Mutating a nanobody against a bacterial dehydrogenase

The target was 2,3-dihydroxy-2,3-dihydro-phenylpropionate dehydrogenase from Enterobacteriaceae: MSDLHNESIFITGGGSGLGLALVERFIEEGAQVATLELSAAKVASLRQRFGEHILAVEGNVTCYADYQRAVDQILTRSGKLDCFIGNAGIWDHNASLVNTPAERLETGFHELFNVNVLGYLLGAKACAPALIASEGSMIFTLSMADISSSTLTGA

The starting binder was a nanobody of 120 residues: DVQLVESGGGLVQAGGSLGLSCAASGTDISFFKMGWYRQAPGKQREMVATSRRRRPTEYADSAKGRFTISRDNAKNTVYLQMNSLKPEDTAVYYCNYGKVVPGPGLKDYWGQGTQVTVSS

Predicted complex (target, then binder):
Amino acid sequence: MSDLHNESIFITGGGSGLGLALVERFIEEGAQVATLELSAAKVASLRQRFGEHILAVEGNVTCYADYQRAVDQILTRSGKLDCFIGNAGIWDHNASLVNTPAERLETGFHELFNVNVLGYLLGAKACAPALIASEGSMIFTLSMADISSSTLTGA
Amino acid sequence: DVQLVESGGGLVQAGGSLGLSCAASGTDISFFKMGWYRQAPGKQREMVATSRRRRPTEYADSAKGRFTISRDNAKNTVYLQMNSLKPEDTAVYYCNYGKVVPGPGLKDYWGQGTQVTVSS
């Protein structure tokens, strides 16, 4: 038995990209997966695709109360939280590398990076008491590839 | 409904051994932390041993080297093997399972306990 069976996993940004890939894999391995996702459309898609195996909560990773609501739902459903995965946000893919002055690229990077780090900190803060009580762990993804690839292609 | 039923208690002479069992129903113990606690007359309930799914077992100082907690997930049962028993080990022994609930808080489930009496 491969073996996240009945592990309680909370990942942010599970509706697309790396987050969705992780959600799919964890569910395949038997985990109880929850995610906090800003897009109502992505929440609906997750629910349709994974049914009862996903707890998809609509909310903003920069909103502490949204994390608290998600954690409460996780604990009601699973009685524990084994792992929190802070997943990097989606960077702005519409910025034009060629047309953006270098100092604005630096400022824009710091603003987006700071927002994504805030989401990790708020998630860690909201999950820590439940993780401590459950003897769980935290994992944080850092993906500069989303920033670099989109920026360099001029998309 | 979660139920925990301890058994195996009894009277034993100092230096002896005794094995306790805790049969669980209404939950699958393989996914949770399980513990043994004891309460001597006039004292507060104290942890004796805690079995964790993927972490080292934890023992109270008074139990280290003498007691061994184990589990058989297929039988949904947790055990406490007690060796080199002392009169100070006399207590009611309880099996414990807990959920984390919103708040967060702990909701503990306990068995009715099994009496262990160690005579000198």

Residues are numbered sequentially along each chain, not by an antibody scheme. The target site combined nonpolar helix residues (L75, P129, A130, A133) with loops bearing G79 and the charged E7, K80 and E135. Initially, the nanobody's CDR1 loop touched K80, CDR2 formed salt bridges with both glutamates, and CDR3 lay against the helices. All structures and outcomes here were computed, and none was confirmed by experiment.

The first design changed F to Y at position 32 and R to K at position 54, and ranked far worse than the start. Binder F32 had rested on target K80, while binder R54 grazed target E7. The variant could not be placed reliably, leaving the cause unclear.

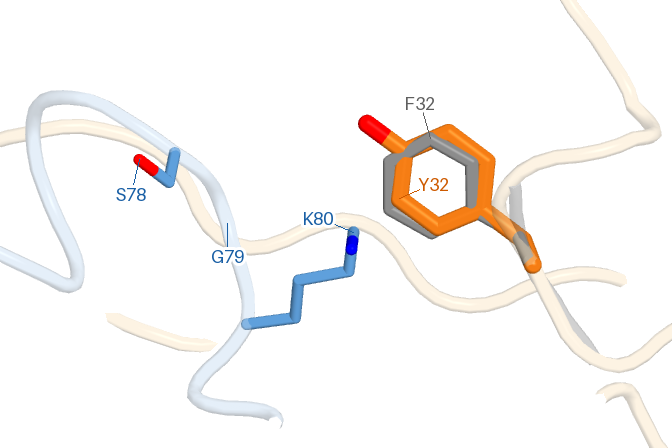
F to Y at position 32, overlaid on the earlier pose near target S78, G79 and K80, with the old side chain gray, the new one orange and target residues blue. In every panel, a dashed line is a polar contact in that particular model; only those that persist from model to model count as bonds in the text.

F to Y at position 32 was then combined with G to L at 98, P to Y at 104 and L to I at 106. Predicted affinity was higher, and this became the working design. In a shifted pose, Y32 hydrogen-bonded to the target's G79 backbone and touched K80, A133 and S134. Binder L98 and I106 gained nonpolar contacts with target A133 and P129 respectively, while position 104 left target P129 and A130. The new contacts plausibly helped, but no single mutation could take the credit.

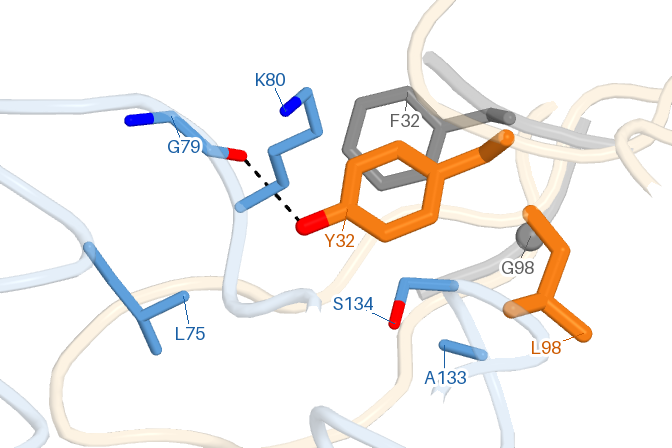
F to Y at position 32 and G to L at 98 near target G79, K80 and A133, with the old binder overlaid on the new pose.

Changing F to Y at position 31, R to K at 53, P to S at 102 and I to G at 106 had a strongly negative predicted effect. No dependable pose emerged. Serine and glycine may have given up the packing of binder P102 on target L75 and binder I106 on target P129.

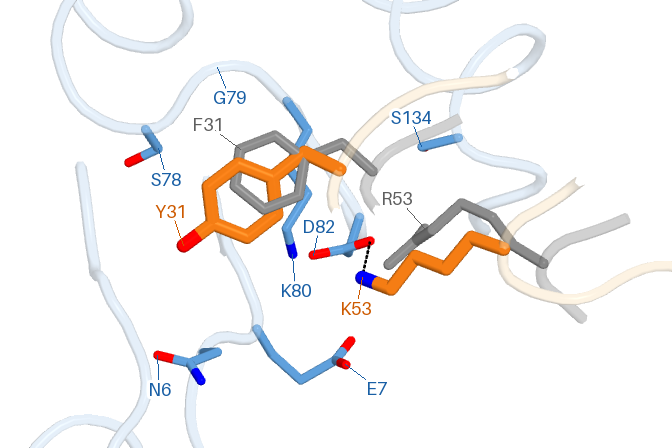
R to K at position 53 and F to Y at 31, near target K80, D82 and S134.

With K to P at position 33 and P to I at 102, the design ranked far worse. Position 33 still only skimmed the target, and I102 kept proline's contact with target D72 but lost L75. These modest changes did not readily explain so large a drop.

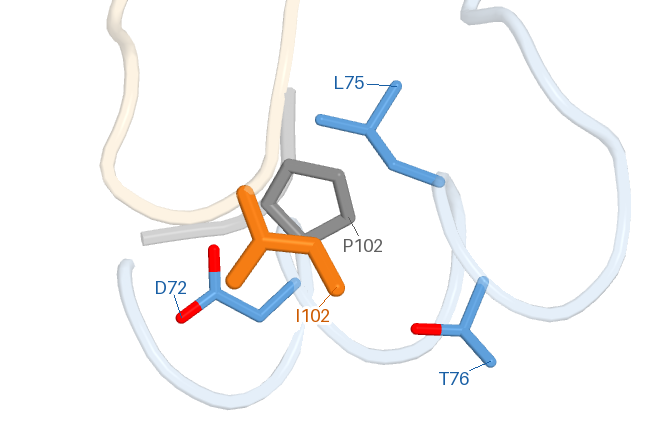
P to I at position 102, near target D72, L75 and T76.

Next came Y to H at position 32, R to K at 53, R to M at 54 and I to L at 106. Predicted affinity was far lower, and the pose was uncertain. Binder R54 had formed salt bridges with target E7 and D82, which uncharged methionine cannot do, so that was one possible cause.

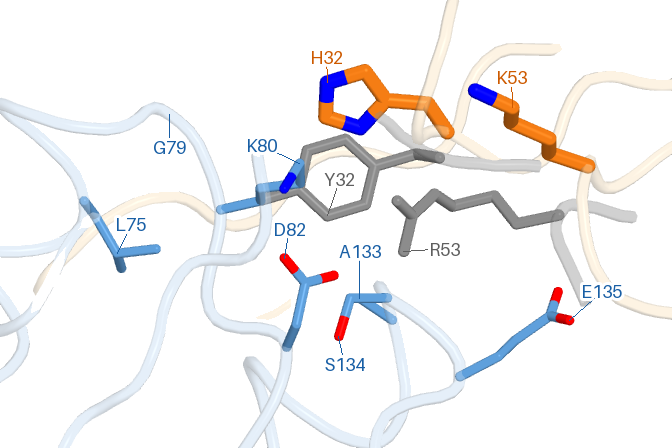
Y to H at position 32 and R to K at 53, overlaid on the earlier pose near target G79, D82 and S134.

Pairing K to P at position 33 with V to A at 100 ranked better, and both mutations were carried forward. P33 settled against target E135, which lysine had only brushed, and A100 kept valine's contacts with target L75 and A130. Binder I106 also reached target I132 and A133. A stiffer CDR1 and a smaller side chain at 100 may have allowed a closer fit.

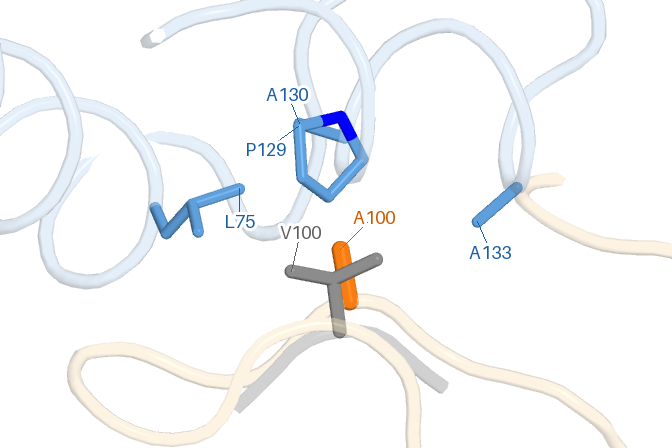
V to A at position 100, near target L75 and A130.

The predicted effect of F to L at position 31, Y to I at 32, R to L at 53 and G to P at 103 was strongly negative. Without a reliable pose, chemistry offered the only clues. Isoleucine lacks tyrosine's hydroxyl, leucine cannot replace R53's salt bridge to target D82, and proline may have disturbed G103's backbone hydrogen bond to target D72.

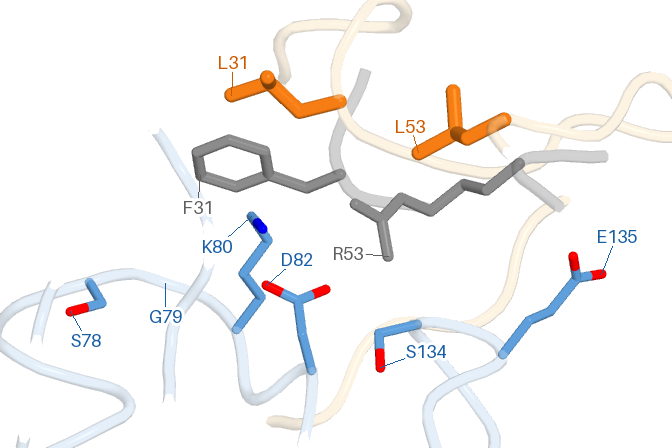
R to L at position 53 and F to L at 31, near target K80, D82 and S134.

A design with P to A at position 33 and I to L at 106 ranked worse. A33 made only glancing contact with target E135, L106 lost target A133, and binder Y32 slipped off target K80 and S134, together suggesting a looser fit.

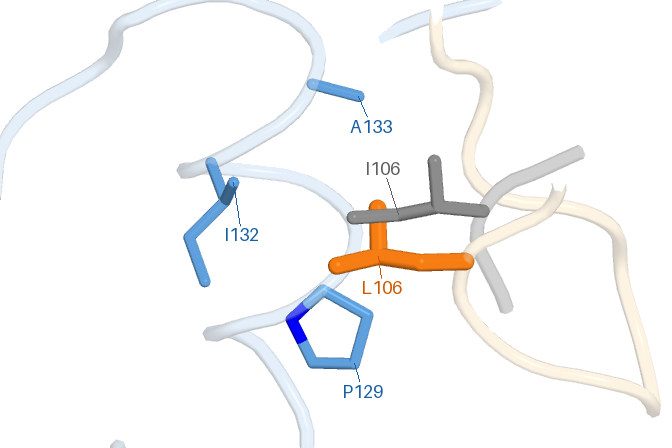
I to L at position 106, near target P129, I132 and A133.

After R to V at position 52 and G to H at 105, predicted affinity was far lower. No trustworthy pose was found. Valine could not have kept R52's salt bridge with target E135, though added bulk at 105, beside target P129, may also have mattered.

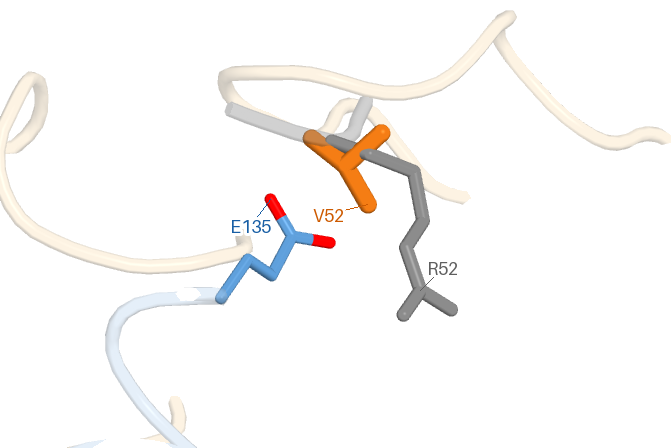
R to V at position 52, near target E135.

Another design changed R to N at position 52, V to I at 101, P to A at 102 and G to L at 105, and ranked far worse. N52 lost the salt bridge to target E135, and A102 scarcely reached target D72 and L75, where proline had rested. Either loss could have contributed.

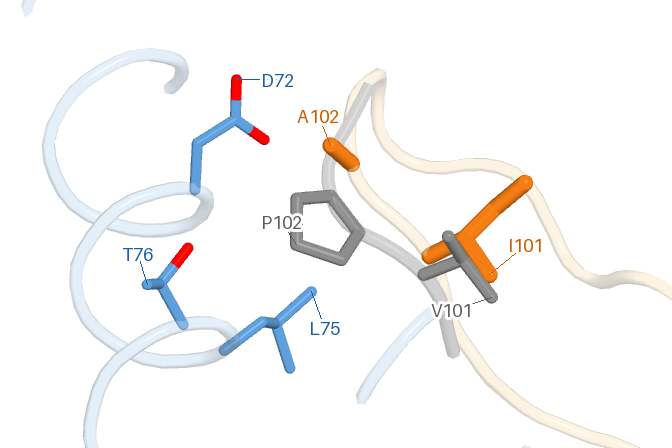
P to A at position 102 and V to I at 101, near target D72 and L75.

Mutating F to M at position 31 and Y to H at 32 had a large negative predicted effect. M31 preserved the contacts with target G79 and K80. H32 lost the hydrogen bond to target G79 and retained only A133, making the shorter histidine the likelier cause.

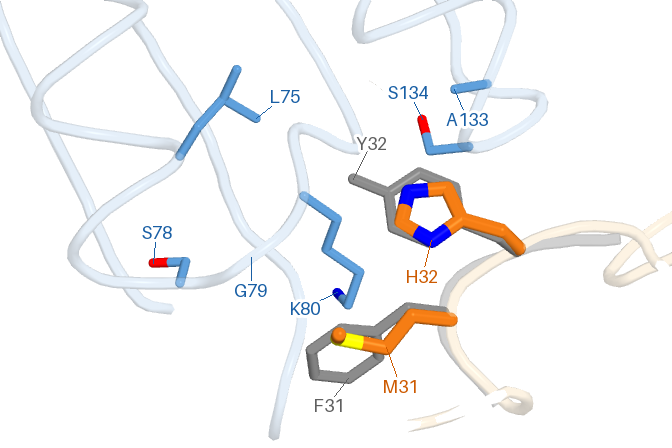
Y to H at position 32 and F to M at 31, near target G79, K80 and A133.

F to D at position 31, R to S at 54, G to P at 103 and G to F at 105 together ranked far worse. The binder's placement was unresolved. Removing both F31's ring from target G79 and K80 and R54's charge from target E7 and D82 was plausibly costly.

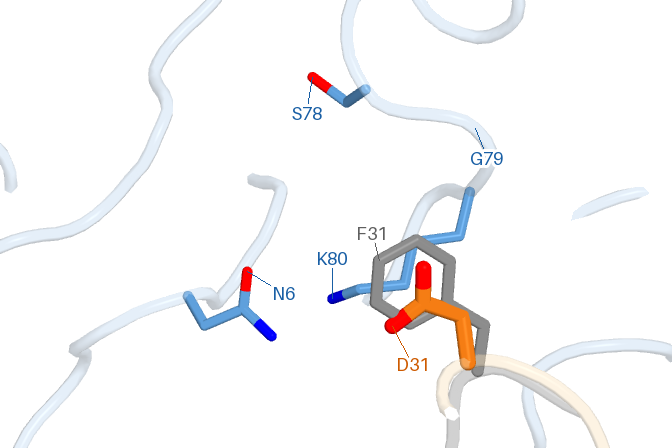
F to D at position 31, near target G79 and K80.

With Y to F at position 32 and I to L at 106, predicted affinity was lower. Both residues kept their packing partners, but F32, lacking a hydroxyl, lost the hydrogen bond to target G79. That suggested the bond mattered, although leucine's share could not be separated.

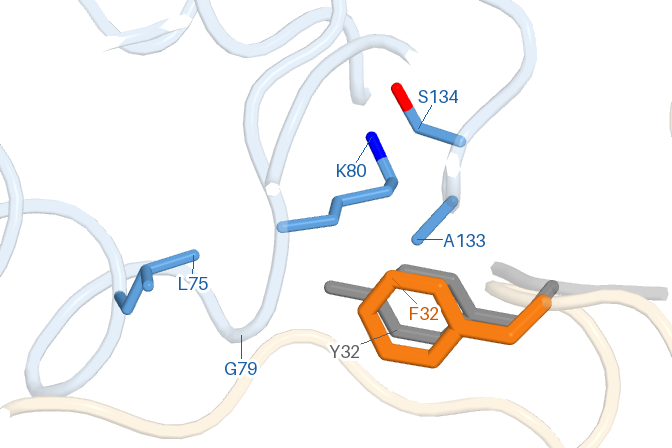
Y to F at position 32, near target G79, K80, A133 and S134.

Changing L to R at position 98 and P to I at 102 had a positive predicted effect, giving a new working design. R98 largely withdrew from target A133, and I102 kept target D72 but lost L75. The gain may have come from binder Y104, which now hydrogen-bonded to target K125 and leaned on A126. Since I102 had also appeared in a design that ranked far worse, its value seemed to depend on the surrounding residues.

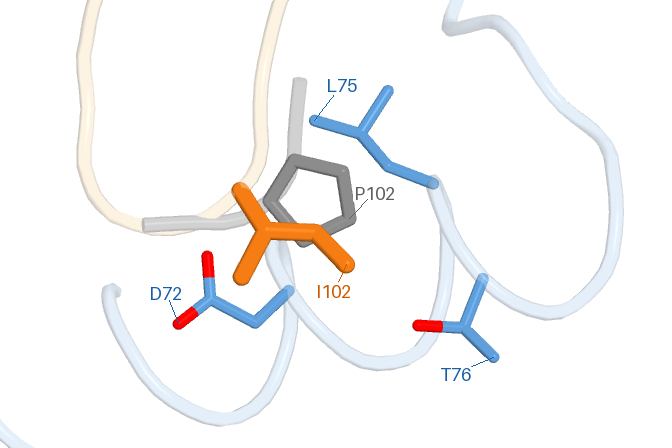
P to I at position 102, beside target D72, L75 and T76.

Reverting Y to F at position 32 and P to K at 33 made predicted affinity far lower. The model gave no convincing pose. Losing the hydrogen bond to target G79 along with proline's fit against target E135 may have unsettled CDR1.

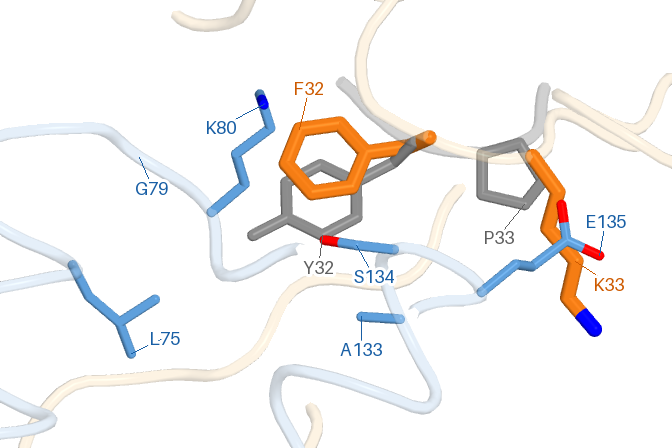
Y to F at position 32 and P to K at 33, near target G79, K80 and E135.

The best design carried Y32, P33, R98, A100, I102, Y104 and I106, had a confidently predicted interface and ranked far better than the start: DVQLVESGGGLVQAGGSLGLSCAASGTDISFYPMGWYRQAPGKQREMVATSRRRRPTEYADSAKGRFTISRDNAKNTVYLQMNSLKPEDTAVYYCNYRKAVIGYGIKDYWGQGTQVTVSS

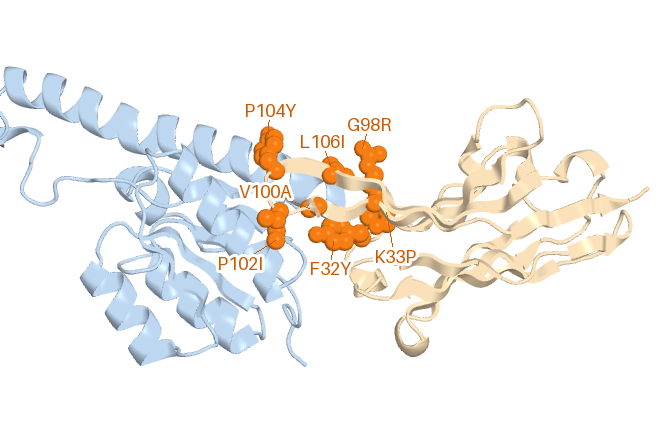
The final complex, with the target pale blue, the binder pale orange and side chains that differ from the start as orange spheres.

Against this target, the predictions favored arginines at binder positions 52 to 54, facing the target's acidic E135, D82 and E7. In CDR1 they favored F31 against target G79 and K80, a tyrosine at 32 that both packed and hydrogen-bonded, and proline at 33. In CDR3, a small A100 fitted against target L75 and A130, G103 bonded to target D72, Y104 reached target K125, and a branched I106 covered target P129, I132 and A133.

The changes to avoid appeared to be replacing those arginines, giving up Y32, swapping I106 for leucine or glycine, and replacing the glycines at 103 and 105. Each was tried only alongside other mutations, so these predicted preferences rest on recurring patterns rather than isolated effects.